Editing a nanobody against a Leptospira UPF0102 protein

The target, UPF0102 protein EHO61_08375 from Leptospira: MNRSRENRAKGILGEEVVASFLIREGHTVLARNFRIRIGEADIIARKGEQLFFIEVKHWSSVGFSHPLEVFSAGKRRKMRAVAEAYLNRNVSLKGCSVSFCLAFLNEKRELNFYRNLF

The starting nanobody: QVQLQESGGGLVAAGGSLRLSCAASGNVSSILIMGWYRQAPGKERELVASIFLTGGTSYADSVKGRFTISRDNAKNTVYLAMASLKPEDTAVYYCAADALLRVTSPNFYKLGQDYWGQGTQVTVSS

The two are predicted to dock like this:
Amino acid sequence: MNRSRENRAKGILGEEVVASFLIREGHTVLARNFRIRIGEADIIARKGEQLFFIEVKHWSSVGFSHPLEVFSAGKRRKMRAVAEAYLNRNVSLKGCSVSFCLAFLNEKRELNFYRNLF
Amino acid sequence: QVQLQESGGGLVAAGGSLRLSCAASGNVSSILIMGWYRQAPGKERELVASIFLTGGTSYADSVKGRFTISRDNAKNTVYLAMASLKPEDTAVYYCAADALLRVTSPNFYKLGQDYWGQGTQVTVSS
Repeated sequence: MNRSRENRAKGILGEEVVASFLIREGHTVLARNFRIRIGEADIIARKGEQLFFIEVKHWSSVGFSHPLEVFSAGKRRKMRAVAEAYLNRNVSLKGCSVSFCLAFLNEKRELNFYRNLF
Repeated sequence: QVQLQESGGGLVAAGGSLRLSCAASGNVSSILIMGWYRQAPGKERELVASIFLTGGTSYADSVKGRFTISRDNAKNTVYLAMASLKPEDTAVYYCAADALLRVTSPNFYKLGQDYWGQGTQVTVSS
């Protein structure tokens, strides 16, 4: 398998791990790879009256040192737009609070889940 | 802790089929991933198939299209349906479970291959 196919396979497995983690922690996974023209969310989940918009990151050879490095001002704006679009399509959920999250799965199979980043 | 018990191995002619079962008991709520590995004589243990809590599955290229992993949540049992078996599928097949451990903070978890069955032999004759 060439490197490109291997990287896609690792990406798919990483999202499965994060989605499984969310389910075990009592979330309902509402959507995966929800996309609008200017942005996307890897996983959208609900637990009680909270909605979670989750960016999933995983590494094979490169890392980052701080979770806020993932979320530039532009990225934050795009993720808020994604959340607005999702809620406009799902009006029954507009009473929920919104949490923007990072799930980071590193090469050592360690999962860091950061909620309420912005 | 989690205990895993495999069954269903045996001798089968090439082109044949087998169904392996793996029953999990103990603290099964901690498991995120179950899967099958195999080890042929003189070779390293390799991942064959995985199934996630989502119901998502993954397969090694060498078995894709021939093997199917499935789960019966009511029985805490994972199955590997093996069809179109080849002599190169001959191996000891191990059930494995990956559990999530909370480390030192609420945001940090470790996922590993924490639990293994004893293995079941599959032999495919030519």

The site combines a helical stretch of the target, around Glu16 to Arg24, with a strand running from Arg109 to Tyr114. The nanobody's CDR1 and CDR2 loops face the helix, while CDR3 reaches both helix and strand. Numbering is sequential along each chain, with no antibody scheme. All structures and outcomes here come from computer prediction, not from measurement. Each round edits the nanobody's best design so far, called the parent, and is judged against it.

What does tryptophan in place of Thr54, in CDR2, do? Predicted affinity falls sharply. Threonine hydrogen-bonds to the target's Glu16 and rests against Ala19 and Ile23, whereas the variant has no reliable placement. The large indole probably cannot fit so close to the helix.

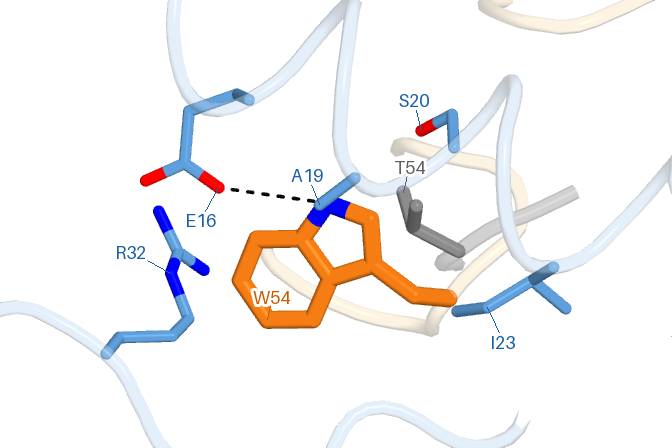
Tryptophan in place of Thr54 near the target's Glu16, Ala19 and Ile23, with the old side chain gray, the new one orange and target residues blue. Here and below, any dashes link polar atoms that lie close in one sampled model; the text goes by what most predictions agree on, which may be fewer bonds.

How does histidine in place of Thr54 fare? The predicted effect is strongly negative, and the model again cannot settle on a complex. Histidine is smaller than tryptophan and can hydrogen-bond, yet even this ring seems too bulky for threonine's spot.

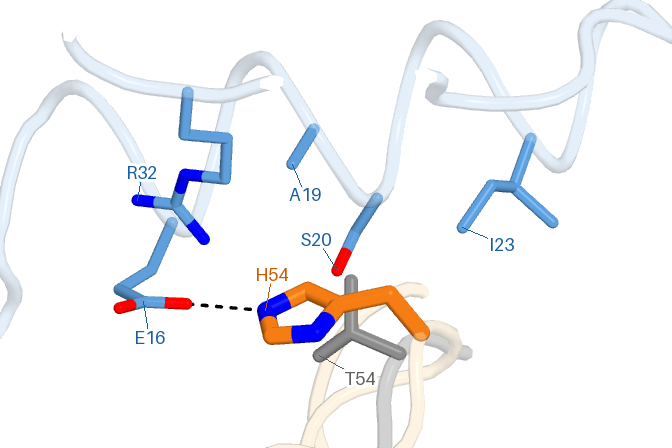
Histidine in place of Thr54 near the target's Glu16, Ala19 and Ile23.

What about arginine in place of Phe52, also in CDR2? The modelled interaction gets much weaker. Phenylalanine lies against the target's Leu13 and Glu16. Arginine might in principle pair with that glutamate, but no dependable arrangement emerges, suggesting that a flat ring suits this surface better than a flexible, charged chain.

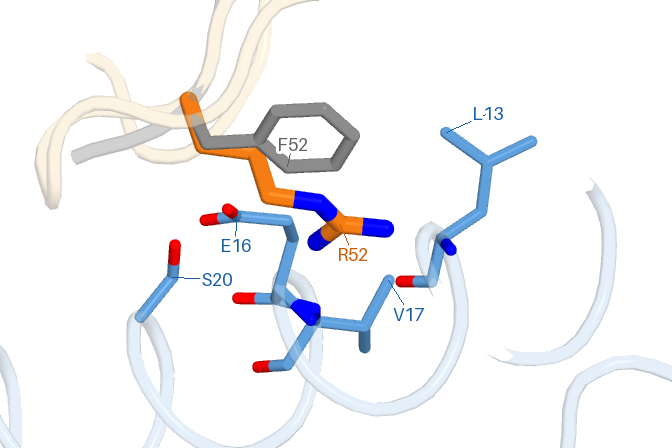
Arginine in place of Phe52, overlaid on the parent's pose, near the target's Leu13, Glu16 and Val17.

What follows from asparagine in place of Phe52, with tryptophan in place of Leu111 in CDR3? Predicted affinity drops steeply, and the binder's position becomes uncertain. One edit removes the ring from the helix. The other enlarges a leucine that touches the target's Val17 and makes backbone hydrogen bonds to its Arg109. Either could be responsible.

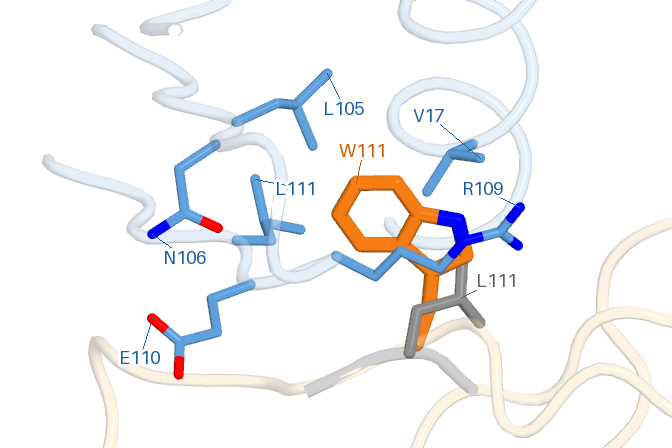
Tryptophan in place of the binder's Leu111 near the target's Val17, Arg109 and Leu111.

What comes of asparagine in place of Ser30, in CDR1, with alanine in place of Thr54? The predicted effect is positive, and both edits enter the parent. Asn30 hydrogen-bonds to the target's Arg24, which serine reached through a backbone bond. Ala54 gives up threonine's bond to Glu16 but nestles against Ala19 and Ser20, with a backbone bond to the latter, and the binder's Gly56 now bonds to Glu16. A smaller residue may let CDR2 settle closer, though neither edit is tested alone.

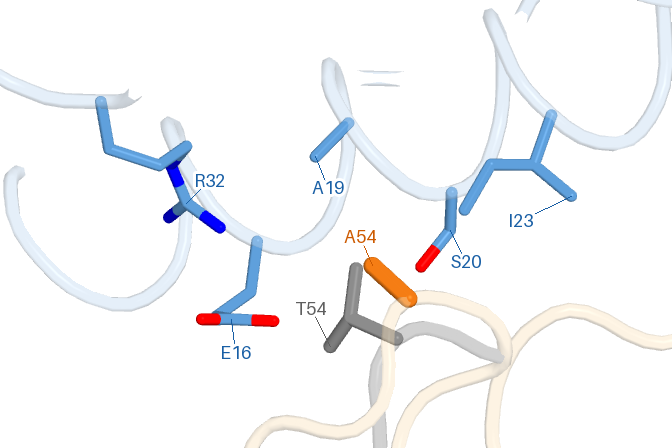
Alanine in place of Thr54 near the target's Glu16, Ala19 and Ser20.

How does CDR3 take aspartate in place of Leu100 and glutamate in place of Leu111? The modelled interaction weakens greatly. Leu100 lay against the target's Phe21 and Arg24, and the binder's Leu111 against Val17 and Arg109. Now the nanobody shifts: Asp100 only grazes the target's Lys108 and Arg109, and Glu111 holds nothing consistently. The binder's Arg102 takes up the strand, but its Asp98 loses a salt bridge to Arg109. Acids are probably poor substitutes on this partly hydrophobic surface.

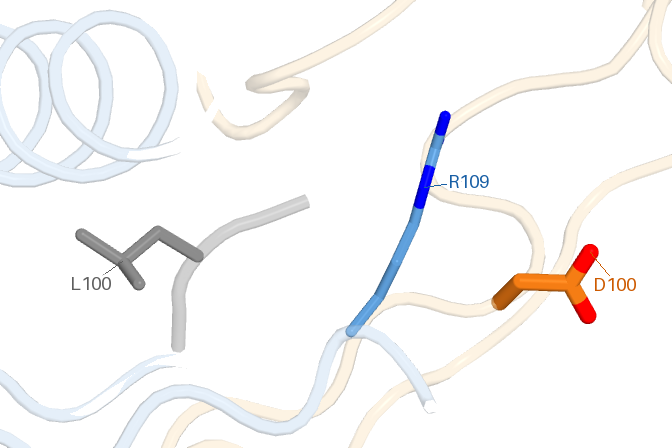
Aspartate in place of Leu100 near the target's Arg109, with the parent overlaid on the new pose.

What happens with histidine in place of Tyr109, in CDR3? Predicted affinity falls. Histidine keeps tyrosine's contact with the target's Phe21 and its backbone pairing with the target's Leu111, but no longer packs against that leucine. A nearby backbone bond to the target's Arg109 also goes. The smaller, more polar ring seems to fill the space less well.

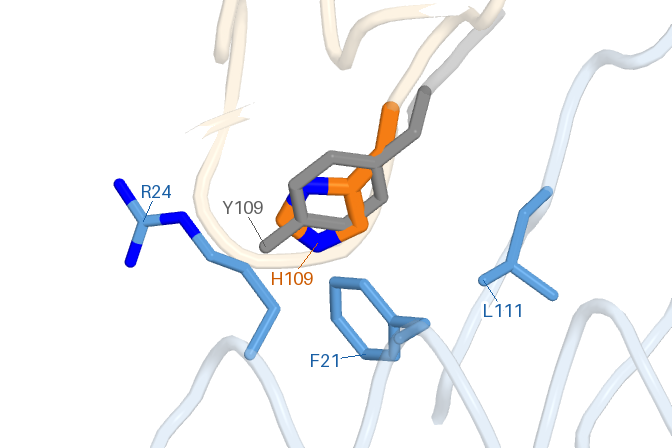
Histidine in place of Tyr109 near the target's Phe21, Arg24 and Leu111.

What is the effect of arginine in place of Gly56, in CDR2, with glutamate in place of Tyr109? It is predicted to be strongly negative, with no trustworthy complex. Arginine adds bulk where glycine's backbone meets the target's Glu16, and glutamate brings charge where a ring met Phe21. Both are plausible causes.

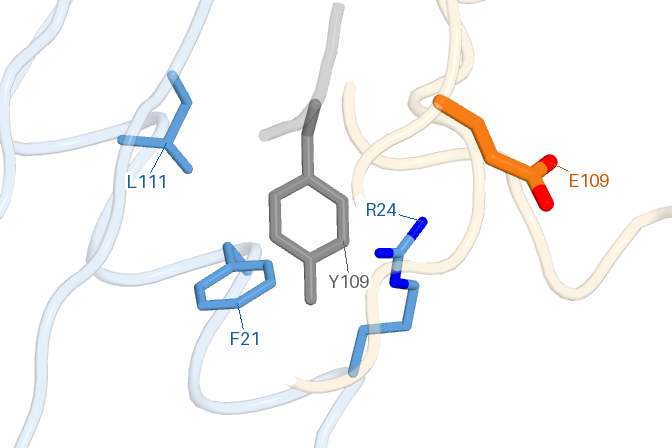
Glutamate in place of Tyr109, overlaid on the parent's pose, near the target's Phe21, Arg24 and Leu111.

What does tyrosine in place of Phe52 change? The modelled interaction gets stronger, and Tyr52 joins the parent. The ring still covers the target's Leu13, Glu16 and Val17, and there is a new hydrogen bond to the backbone of Leu13. The hydroxyl apparently adds a polar anchor at no cost in packing.

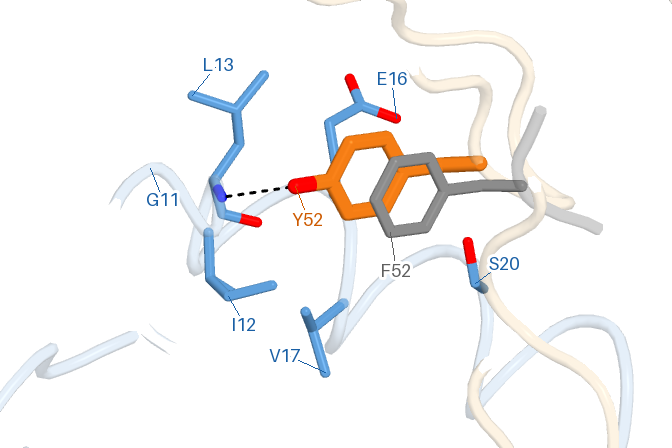
Tyrosine in place of Phe52 near the target's Leu13, Glu16 and Val17.

How about glutamine in place of Asp114, late in CDR3? The predicted effect is negative. Neither residue keeps a lasting contact with the target, so local contacts do not explain this. Elsewhere, the binder's Tyr52 and Leu100 lose their hydrogen bonds to the target's Leu13 and Arg24, hinting at an indirect effect.

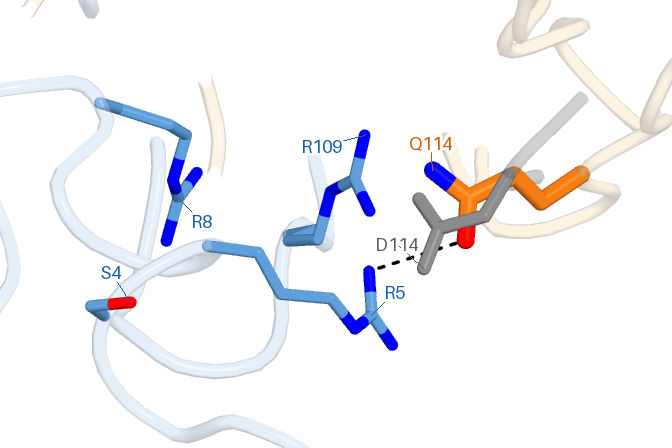
Glutamine in place of Asp114 near the target's Arg5, Arg8 and Arg109.

What results from phenylalanine in place of Leu100? Predicted affinity falls a long way. Leucine touches the target's Phe21 and makes a backbone bond to Arg24. Phenylalanine spreads across the target's Val17, Phe21 and Leu111, but that bond is gone. The wider ring may displace the loop, so touching more residues need not mean fitting better.

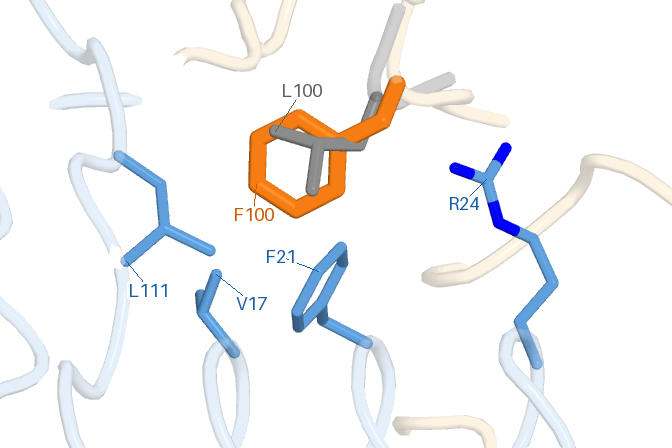
Phenylalanine in place of Leu100 near the target's Val17, Phe21 and Leu111.

Where does histidine in place of Leu53, in CDR2, lead alongside glutamine in place of Asp114? The modelled interaction gets weaker. Histidine preserves leucine's backbone bond to the target's Ser20 and its packing on Ser20, Ile23 and Arg24, while Gln114 stays disengaged. Arg24 trades its bonds with the binder's Asn30 and Leu100 for others along the CDR1 backbone. Since Gln114 alone is already unfavorable, histidine cannot be singled out.

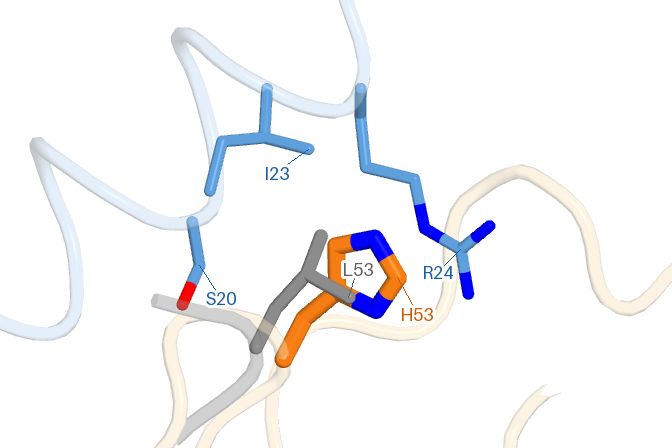
Histidine in place of Leu53 near the target's Ser20, Ile23 and Arg24.

What does serine in place of Tyr109 do? Predicted affinity drops markedly. Both the contact with the target's Phe21 and the backbone pairing with its Leu111 disappear, as does the bond from the binder's Leu100 to Arg24. Serine has the same backbone atoms, so the ring probably helps hold them against the strand.

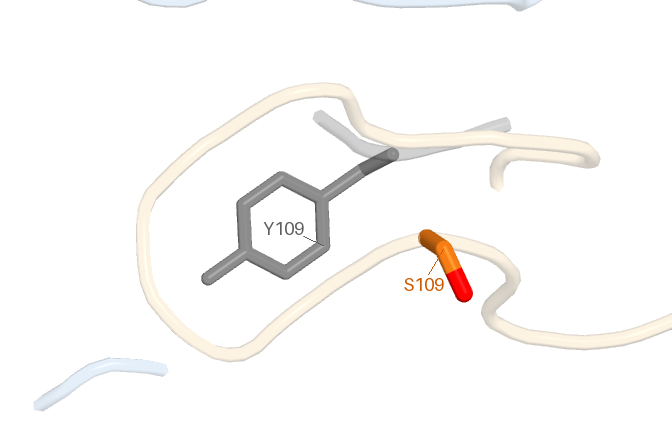
Serine in place of Tyr109, with the parent overlaid on the new pose and no target residue near enough to draw.

What about methionine in place of Tyr52, with arginine in place of Phe108 in CDR3? The predicted effect is large and negative. Methionine touches only the target's Glu16, giving up Leu13, Val17 and tyrosine's hydrogen bond. Arginine keeps phenylalanine's contacts with the target's Glu110 and Asn112 and adds a hydrogen bond to Asn112. The missing ring at 52 is the likelier cause, though it is not isolated.

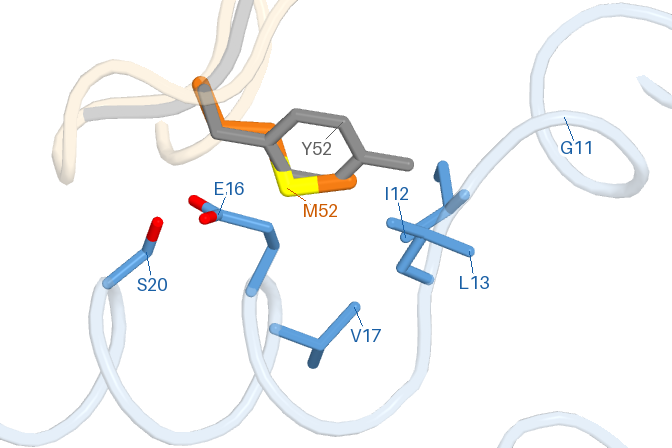
Methionine in place of Tyr52 near the target's Leu13, Glu16 and Val17.

How do tyrosine in place of Gly56 and leucine in place of Asn107, in CDR3, fare together? The modelled interaction becomes far weaker. Tyr56 leans on the target's Leu13 and Glu16 without glycine's backbone bond, and the binder's Tyr52 stops packing on Leu13, perhaps crowded out. Leu107 keeps the backbone pairing with the target's Phe113 but loses asparagine's contact with Tyr114. A new salt bridge from the binder's Asp114 to the target's Arg109 does not compensate.

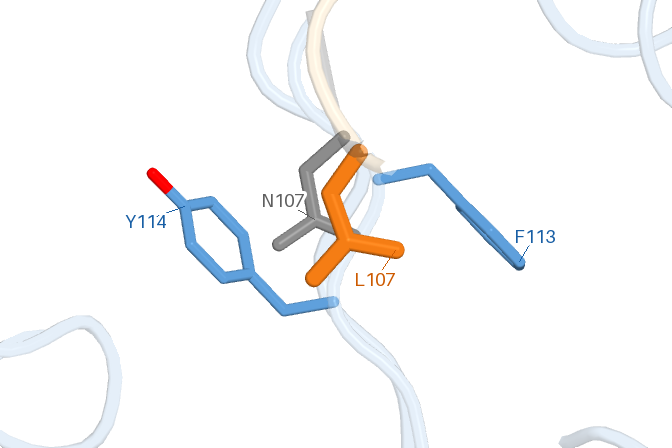
Leucine in place of Asn107 near the target's Phe113 and Tyr114.

What follows from glutamine in place of Ala97 and threonine in place of Asn107, both in CDR3? Predicted affinity falls. Alanine only brushes the target's Arg8, and glutamine finds no regular partner. Threonine, like leucine, pairs with the target's Phe113 but lets go of Tyr114. That loss may matter, as may extra bulk at 97.

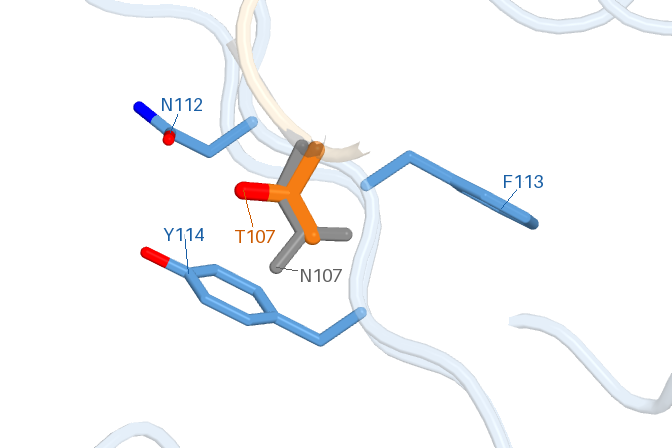
Threonine in place of Asn107 near the target's Asn112, Phe113 and Tyr114.

What happens with glutamine in place of Tyr109 and tyrosine in place of Asp114? The predicted effect is severely negative, and no convincing complex forms. Removing the ring from the target's Phe21 fits the earlier losses at 109, but Asp114, despite lacking a steady partner, has also proved sensitive.

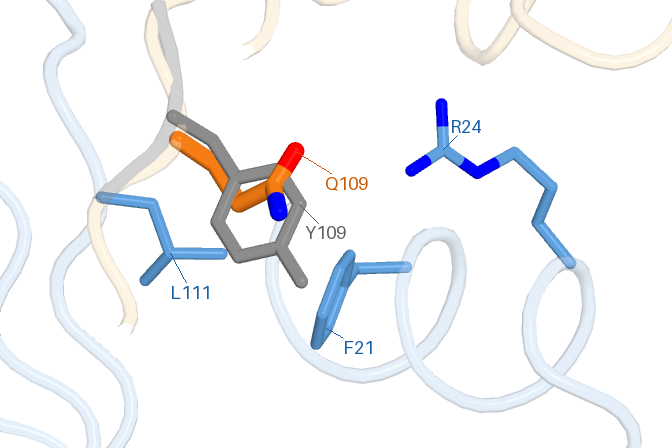
Glutamine in place of Tyr109 near the target's Phe21, Arg24 and Leu111.

What comes of isoleucine in place of Leu32, in CDR1, with lysine in place of Phe108? Predicted affinity rises, and both edits are kept. Leucine touched the target's Ser20, Phe21 and Arg24, whereas isoleucine sits on Val17 and Ser20. Lysine gives up phenylalanine's contact with the target's Asn112 but forms a salt bridge with Glu110. Charge pairing is a plausible gain, though the repacking at 32 may contribute too.

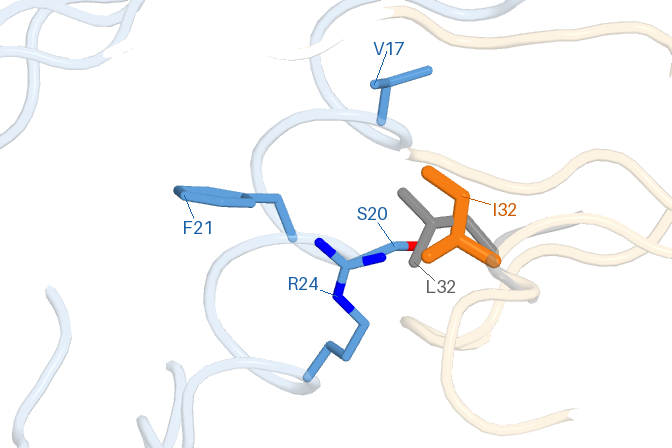
Isoleucine in place of Leu32 near the target's Val17, Ser20, Phe21 and Arg24.

The best design overall carries Asn30, Ile32, Tyr52, Ala54 and Lys108. Its modelled interface is confident, and its predicted interaction is far stronger than at the start.

Its sequence: QVQLQESGGGLVAAGGSLRLSCAASGNVSNIIIMGWYRQAPGKERELVASIYLAGGTSYADSVKGRFTISRDNAKNTVYLAMASLKPEDTAVYYCAADALLRVTSPNKYKLGQDYWGQGTQVTVSS

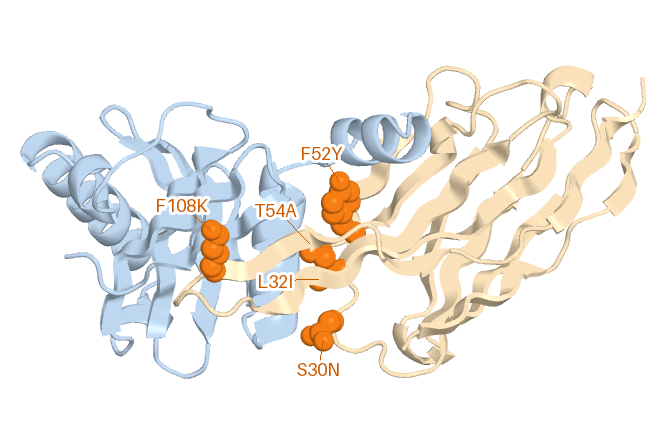
The whole final complex, with the target pale blue, the binder pale orange and side chains that differ from the start as orange spheres.

Along the target's helix, the predictions favor an aromatic ring at binder position 52, best of all a tyrosine that also bonds to the backbone of Leu13. They favor small residues at 54 and 56, near the target's Ala19, Ser20 and Glu16, with aliphatic side chains at 32 and 53 and a hydrogen-bonding residue at 30 for Arg24. The target's Phe21 is best served by leucine at 100 and tyrosine at 109.

Along the strand, they favor backbone pairing from the binder's Asn107, Tyr109 and Leu111, with opposite charges alongside: the binder's Asp98 for the target's Arg109 and, on the evidence of a paired edit, its Lys108 for Glu110. They argue against bulk at 54 or 56, losing the ring at 52, a smaller or more polar residue at 109, a ring at 100, acids replacing the leucines at 100 and 111, and treating the binder's Asp114 as free to change.